# Nanobody variants against a DUF4136 domain-containing protein

The target is a DUF4136 domain-containing protein, and the binder is a nanobody of 119 residues.

Target sequence: MTYAKAVVSACLLLSLCQCDKVMSALKPAKAPPGPFAYTLRLDMTPAAAARMKEKDYHLNVHAFYYGRAVVPKAANADELNRIQLGYELNPFPADTRAMAMTGEGIDSRLFGQIEDEQPYVLITVYAVNRGNFENDMLTCNNYINQIAEVRKTAAVVRCHLQGEAG

Starting binder sequence: EVQLLESGGGLVQPGGSLRLSCAASGRNFSRLSFAWFRQAPGKERELVSEILNNGSARYADSVKGRFTISRDNSKNTLYLQMNSLKPEDTAVYYCNAQEPVGPRLKSYWGQGTLVTVSS

Predicted complex (target, then binder):
Amino acid sequence: MTYAKAVVSACLLLSLCQCDKVMSALKPAKAPPGPFAYTLRLDMTPAAAARMKEKDYHLNVHAFYYGRAVVPKAANADELNRIQLGYELNPFPADTRAMAMTGEGIDSRLFGQIEDEQPYVLITVYAVNRGNFENDMLTCNNYINQIAEVRKTAAVVRCHLQGEAG
Amino acid sequence: EVQLLESGGGLVQPGGSLRLSCAASGRNFSRLSFAWFRQAPGKERELVSEILNNGSARYADSVKGRFTISRDNSKNTLYLQMNSLKPEDTAVYYCNAQEPVGPRLKSYWGQGTLVTVSS
């Protein structure tokens, strides 16, 4: 409430150039790489890339950070025995193909409750058009790996159009 | 909606082999992530295997080297090849799938298939 109102109010009180600066100041500053930061790359078919240009789309990247609970049915574990450590949800322009992921949402205080103190990430990528999810247009493979492995090799998510041959 | 149907369970002697299948109905098989779980009598459900996007699979220590997870996208089917079966592998085996729906994951479970390993 106060965040959104303050941002909108600042834009109304400032020139267009100042509004851009206010919005930039509200975005996370470029930080040094953290212990959980990694690169995500998209491998998008030519047809998918072309389709994304024809409409007013952007990409959302959702990273769910978790560990496998060492205590079965721990109160903070889900039905798959995963303890959520945090998440990242980042919008990107439709033509983005390489993304810096921060991992800053990972709550390392929970590491004693997860197997081998190993955090994992589950990444989903989906298209959004003016606030609506486009589940039926762009199909992207899920990506799951240990954070330690993702940091070595980057995550690669492959996307294609729904209905493409293959 | 995704529906999962496991098959391939049965009675087998120690040292034998079985291949479990999980047929996924519905759309967009390539968007799903999959795992096999099992639940032995009197025990909690446990992860057996999952497929990672970097081309590797992960296995519980108790099954490493004996079980192999794989998928066939042309048949919308997940498999678990189980070799060198032991009585300790006796359990109901469940297929699990997760579907991304916007910022959320929707989880689906099959009804399970019973594997009995007995002398």

All structures and all effects on binding described here are computed, the latter from how a structure prediction model judges each interface; none is measured. Residues are numbered sequentially along each chain, and "the baseline" means the best design so far, beginning with the starting binder.

## V101A + G102R + S107G

This variant carries three mutations in CDR3 of the binder. In the baseline, Val101 makes no steady contact with the target, and Gly102 lies only loosely against target residues Thr124, Tyr126 and Phe133. Ser107 hydrogen-bonds to target Glu79.

In the V101A + G102R + S107G variant, the predicted bond with the target is much weaker than in the baseline, which stays unchanged. The model no longer settles on a reliable binding arrangement, so the new residues cannot be assigned contacts. A plausible reason is that arginine brings bulk and charge to a place where glycine had no side chain, while Gly107 cannot replace the serine's side-chain hydrogen bond. The three effects cannot be separated here.

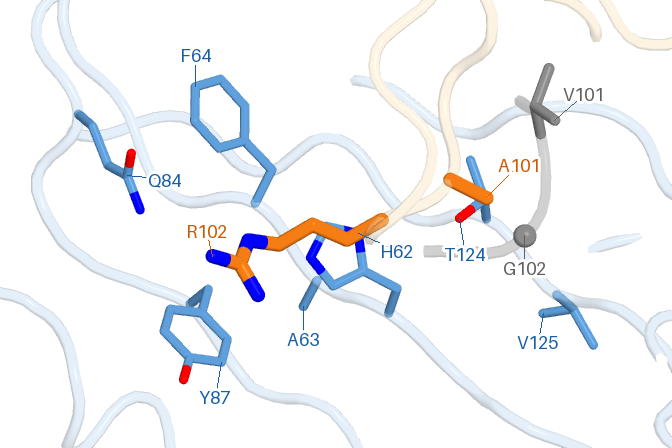
Close-up of V101A and G102R, with the variant laid onto the earlier design's pose, near target residues His62, Gln84, Tyr87 and Thr124; the old side chains are gray, the new ones orange and the target's residues blue. These views use one predicted model apiece and draw its polar contacts as dashes; the text counts only contacts that most of the models share.

## S30N + S33A + G55D

Two of these mutations are in CDR1 and one is in CDR2. Ser30 of the binder makes light contact with target Thr139, Asn141, Asn142 and His160, and Ser33 does the same with Asn142 and Ile144. Gly55 has no steady contact with the target.

Taken together, S30N + S33A + G55D appears to favor binding in the prediction, by a clear margin, and the variant becomes the new baseline. Asn30 now packs against target Asn141 and hydrogen-bonds to it, and also pairs backbone to backbone with Asn142. Ala33 packs against Leu122, while Asp55 still has no steady contact. Elsewhere, binder Leu52 gains a backbone pairing with Ile144 and Pro103 packs on Tyr87, but Asn53 loses its contacts with Asn142. The gain may come from the added polar contacts at position 30 and the nonpolar match at position 33, though no single mutation can be credited.

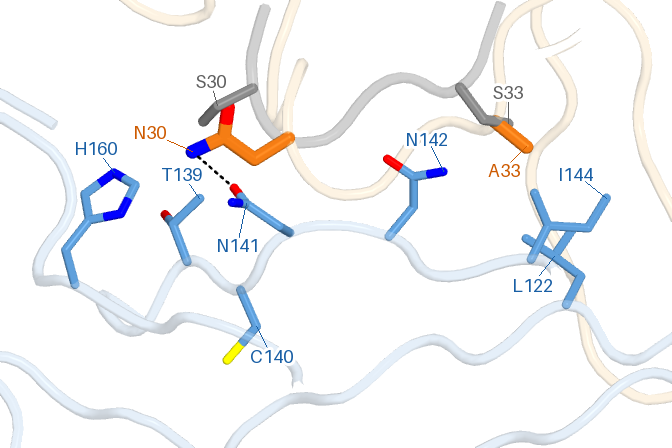
Close-up of S30N and S33A near target residues Leu122, Asn141, Asn142 and Ile144.

## I51A

Ile51 is in CDR2 of the binder. In the baseline it makes only marginal contact with target Ile144.

As a result of I51A, predicted affinity toward the target is neither gained nor lost to any meaningful degree, and the baseline is kept. Ala51 has the same marginal contact with Ile144. The likely reason is that trimming this side chain takes little away from the interface, because little of it was there.

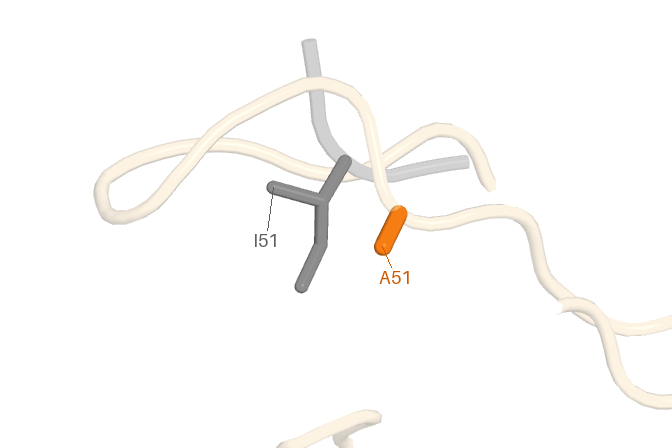
Close-up of I51A, where no target residue is close enough to be drawn.

## E50N

Glu50, also in CDR2, forms salt bridges with two target arginines, Arg68 and Arg82.

In comparison to the baseline, the binder carrying E50N shows a large predicted loss of affinity for the target, and the mutation is not carried forward. No dependable pose is predicted, so Asn50 has no contacts to report. Asparagine is polar but uncharged, so it cannot form a salt bridge with either arginine, which probably accounts for much of the loss.

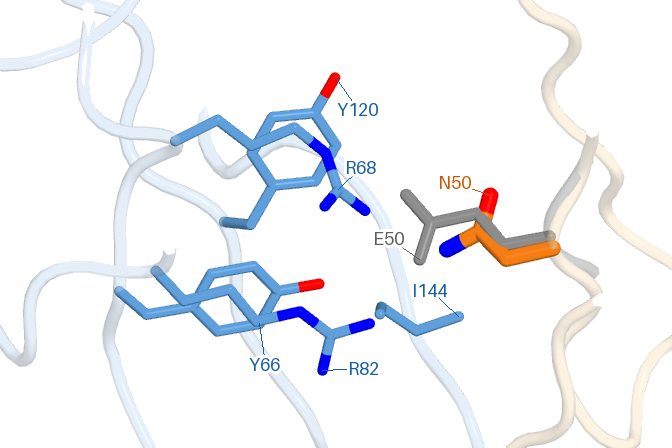
Close-up of E50N, with the variant laid onto the earlier design's pose, near target residues Arg68, Arg82 and Tyr120.

## N30V

This mutation returns to CDR1, where Asn30 of the baseline packs against target Asn141, hydrogen-bonds to it and pairs through its backbone with Asn142.

In the N30V variant, the predicted bond with the target is about as strong as in the baseline, which remains in place. Val30 no longer makes the listed hydrogen bonds and packs on Thr139 instead. The new nonpolar contact may offset the lost polar ones, which would mean that this position tolerates more than one kind of side chain.

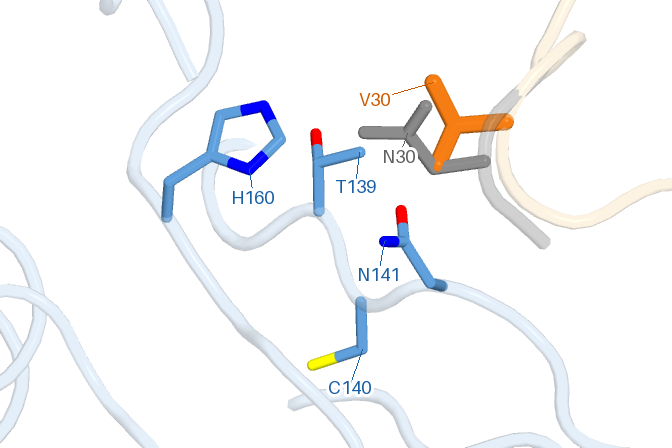
Close-up of N30V near target residues Thr139, Cys140, Asn141 and His160.

## A33L

Ala33 is in CDR1 of the binder, and its small side chain packs against target Leu122.

Taken on its own, A33L appears to be roughly binding-neutral in the prediction, and the baseline keeps its alanine. The larger Leu33 packs on Leu122 and also reaches Asn142 and Ile144. At the same time, binder Trp109 loses its hydrogen bond to target Glu79. The extra nonpolar contact and the lost hydrogen bond possibly cancel out.

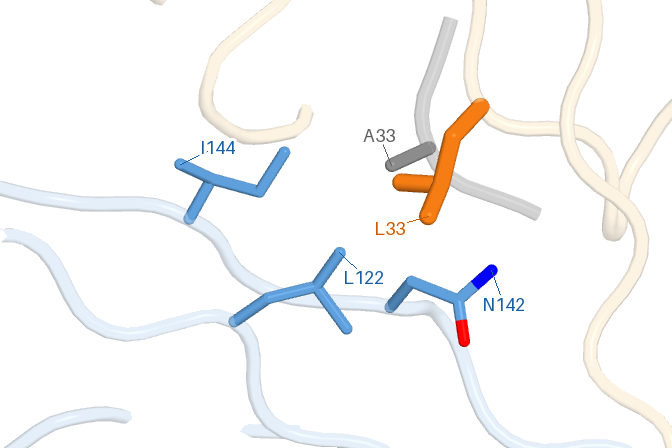
Close-up of A33L near target residues Leu122, Asn142 and Ile144.

## E50D

Glu50 is changed again, this time to the other acidic residue. The baseline contacts are the salt bridges with target Arg68 and Arg82.

As a result of E50D, predicted affinity toward the target is largely lost, and the baseline does not change. Once more the model offers no trustworthy pose from which to read contacts. Aspartate keeps the negative charge on a shorter side chain, so reach is the likely problem. Together with E50N, this suggests that the position needs both the charge and the length of glutamate.

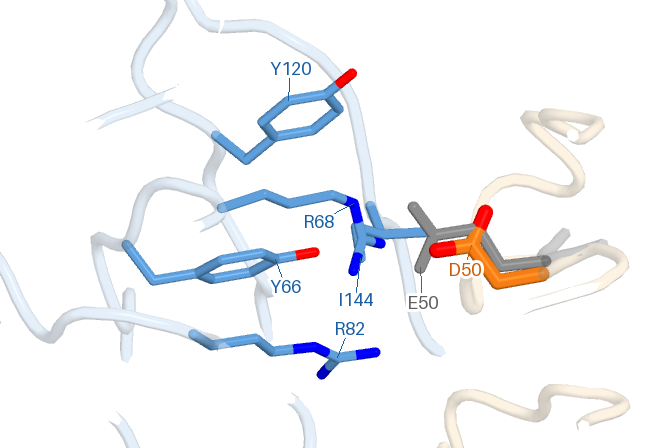
Close-up of E50D, with the variant laid onto the earlier design's pose, near target residues Arg68, Arg82 and Tyr120.

## N54E

Asn54 is in CDR2 of the binder, where it only grazes target Val156 and Arg158.

In comparison to the baseline, the binder carrying N54E shows a large predicted gain in affinity for the target, and it becomes the new baseline. Glu54 packs on Arg158 and forms a salt bridge with it. Around it, the backbone of binder Arg31 takes up a hydrogen bond to Asn142 as that of Leu32 gives one up, and the Asn53 side chain bonds to the backbone of Ile144. Ala33 no longer packs firmly on Leu122. The opposite charges of Glu54 and Arg158 are the most likely source of the gain.

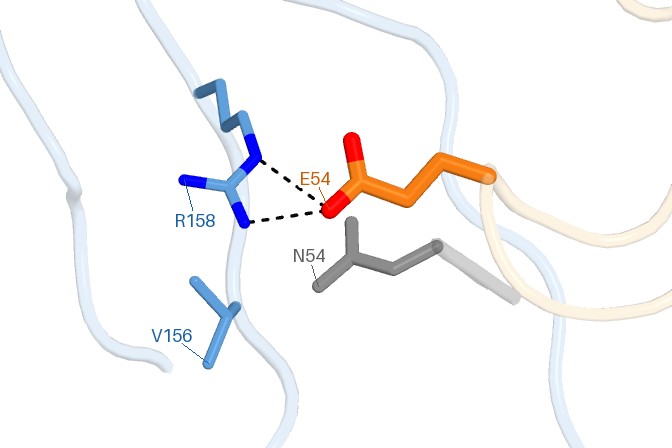
Close-up of N54E near target residues Val156 and Arg158.

## N30S + E54I + S56G

This variant combines one CDR1 mutation with two in CDR2. Asn30 packs on target Thr139, hydrogen-bonds to Asn141 and pairs through its backbone with Asn142. Glu54 packs on Arg158 and forms a salt bridge with it, and Ser56 has no steady contact.

In the N30S + E54I + S56G variant, the predicted bond with the target is much weaker than in the baseline, which is retained. Ser30 still packs on Thr139 and keeps the backbone pairing with Asn142, and its side chain now bonds to the backbone of Cys140. Ile54 packs on Asn141, and Gly56 remains without steady contact. The missing salt bridge to Arg158 is the most obvious candidate for the loss, but this combination alone cannot prove it.

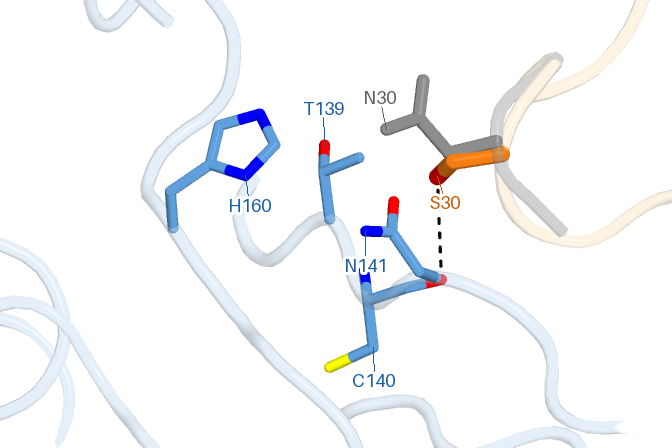
Close-up of N30S near target residues Thr139, Cys140, Asn141 and His160.

## R58F

Arg58, in CDR2, has a mixed role in the baseline. It packs on target Arg68, a residue of like charge, and forms a salt bridge with target Glu115.

Taken on its own, R58F appears to be close to binding-neutral in the prediction, and the mutation is not adopted. Phe58 still packs on Arg68 but has no salt bridge with Glu115. Three contacts elsewhere also disappear: Asn30 with Thr139, Arg31 with Thr124, and the backbone hydrogen bond from Pro103 to Gln84. Relief from the like charge of Arg68 may compensate for what is lost.

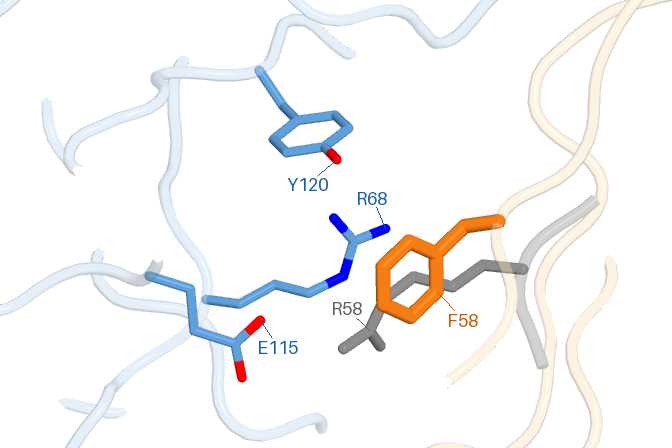
Close-up of R58F near target residues Arg68, Glu115 and Tyr120.

## A33G

In the current baseline, Ala33 makes light contact with target Leu122, Asn142 and Ile144.

As a result of A33G, predicted affinity toward the target is lost by a wide margin, and Ala33 stays. Gly33 makes only slight contact with Asn142. Binder Asn28 gains hydrogen bonds to Thr139 and to the backbone of Asn135, and Arg31 gains one to Asn135 while giving up its packing on Thr124. Removing the nonpolar side chain beside Leu122 and Ile144 may contribute, but such light contacts do not fully explain so large a loss.

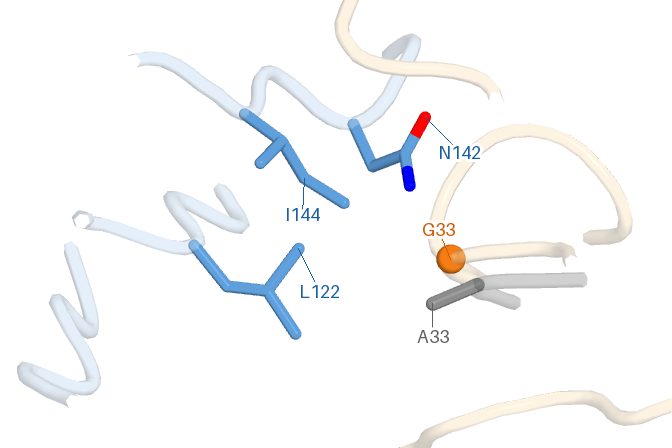
Close-up of A33G near target residues Leu122, Asn142 and Ile144.

## L52M

Leu52 is in CDR2 of the binder. It packs on target Ile144 and pairs with it backbone to backbone.

In comparison to the baseline, the binder carrying L52M shows a clear predicted loss of affinity for the target, so the leucine is kept. Met52 packs on both Leu122 and Ile144, and its backbone now bonds to Asn142 instead of Ile144. Asn30 and Leu32 gain backbone hydrogen bonds to Asn142, and Phe37 packs on Glu79. Against this, Glu44 loses its packing on Lys73, and Asn53 loses both its packing on Tyr143 and its bond to the backbone of Ile144. The lost contacts around Ile144 probably outweigh the new ones.

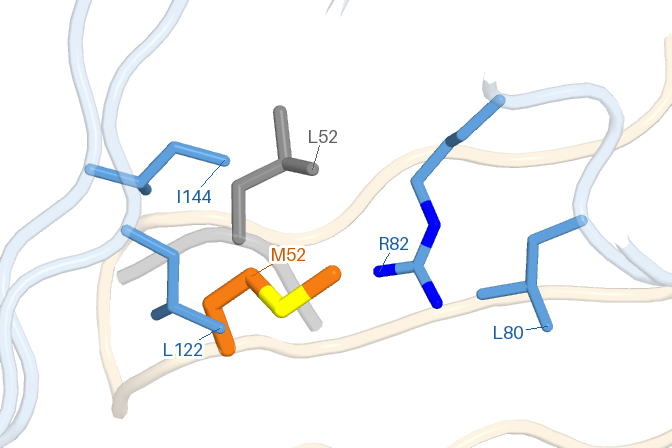
Close-up of L52M, with the old binder laid onto the new pose, near target residues Leu80, Arg82, Leu122 and Ile144.

## E54I

Here the mutation at position 54 is made alone. Glu54 of the baseline packs on target Arg158 and forms a salt bridge with it.

In the E54I variant, the predicted bond with the target is far weaker than in the baseline, which is unchanged. Ile54 packs on Asn141 instead. Asn53 loses its bond to the backbone of Ile144 and Pro100 its packing on Thr124, while Ala33 packs on Leu122 and Arg71 hydrogen-bonds to Asn142. An uncharged side chain cannot pair with Arg158, which is the likely reason. The result also shows that this mutation is enough by itself to produce a large predicted loss.

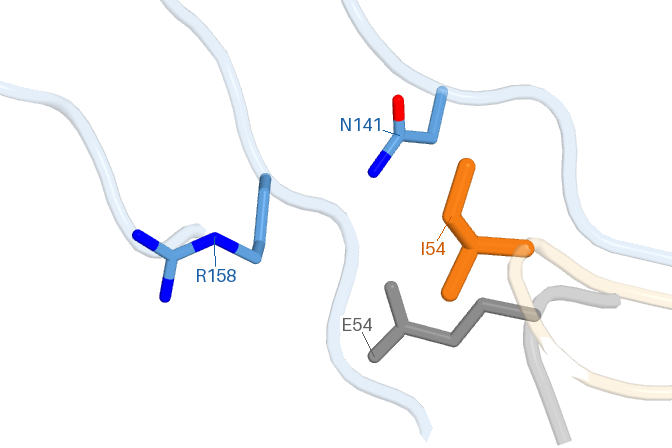
Close-up of E54I near target residues Asn141 and Arg158.

## F34V

Phe34 is in CDR1 of the binder and has no steady contact with the target.

Taken on its own, F34V appears to favor binding in the prediction, by a clear margin, and it is carried into the new baseline. Val34 does not touch the target steadily either. The one recorded change is that neighboring Ala33 now packs on Leu122. The smaller side chain may act indirectly by letting position 33 settle better, but the contacts do not establish this.

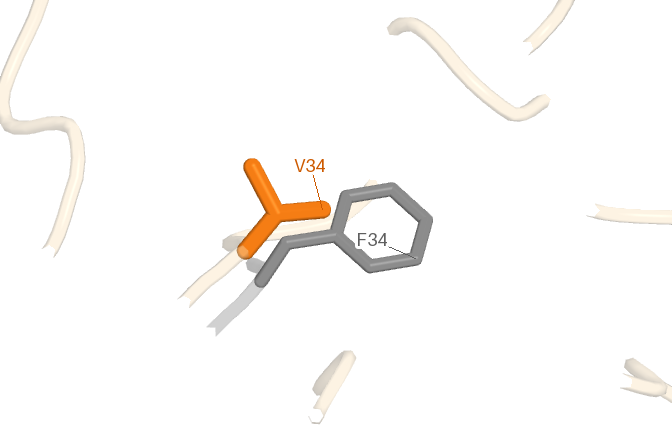
Close-up of F34V, where no target residue is close enough to be drawn.

## R27N

Arg27 is in CDR1 of the binder. In the current baseline it makes only faint contact with target Gln162.

As a result of R27N, predicted affinity toward the target is neither gained nor lost appreciably, and the baseline keeps its arginine. Asn27 lies lightly against Asp136 and Gln162. With so little contact at stake, a small effect is unsurprising.

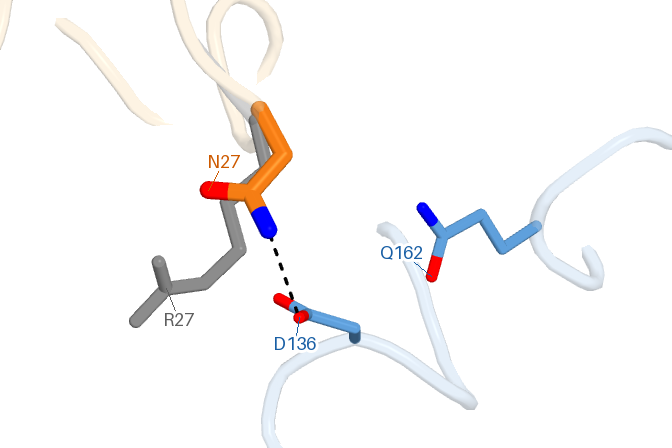
Close-up of R27N near target residues Asp136 and Gln162.

## Final design

The overall best design is the baseline left by F34V. It carries S30N, S33A, F34V, N54E and G55D, and its predicted affinity is far higher than that of the starting binder.

Final binder sequence: EVQLLESGGGLVQPGGSLRLSCAASGRNFNRLAVAWFRQAPGKERELVSEILNEDSARYADSVKGRFTISRDNSKNTLYLQMNSLKPEDTAVYYCNAQEPVGPRLKSYWGQGTLVTVSS

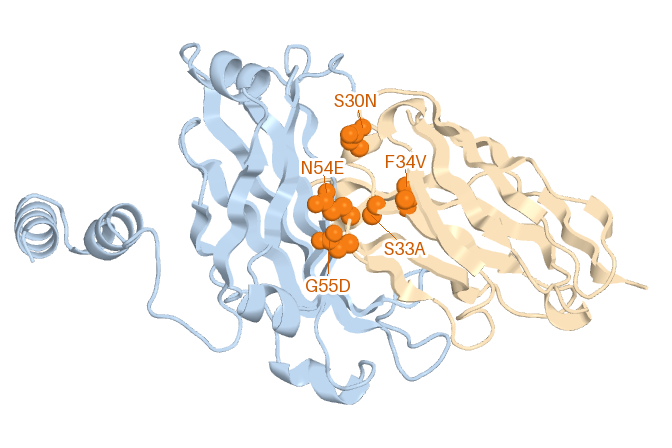
The whole final complex, with the target in pale blue, the binder in pale orange and the side chains that differ from the start as orange spheres.

## What this target wants from a binder

The predictions favor acidic side chains opposite the target's arginines. Position 50 calls for glutamate, since neither a neutral residue nor the shorter aspartate is tolerated. Position 54 also favors glutamate, which pairs with Arg158; asparagine and isoleucine both fare much worse there.

Around Leu122 and Ile144, the predictions favor modest nonpolar side chains. Alanine and leucine serve about equally at position 33, while glycine is best avoided. Leucine is preferred to methionine at position 52, where it also pairs through its backbone with Ile144. Valine is favored over phenylalanine at position 34, although the contacts leave the reason uncertain.

Other positions are more forgiving. Asparagine and valine are nearly equivalent at position 30, and single changes at 27, 51 and 58 have little predicted effect. The shares of S30N, S33A and G55D in their joint gain remain unknown.

In CDR3, the final model places Pro100, Pro103 and Leu105 against the target and has Gln98 hydrogen-bonding to Arg82. Framework residues Phe37 and Trp109 pack on Leu80, and Glu44 pairs with Lys73. These residues were not varied, so their importance is inferred from contacts alone. The combined changes at 101, 102 and 107 advise caution in this loop, without showing which one does the harm.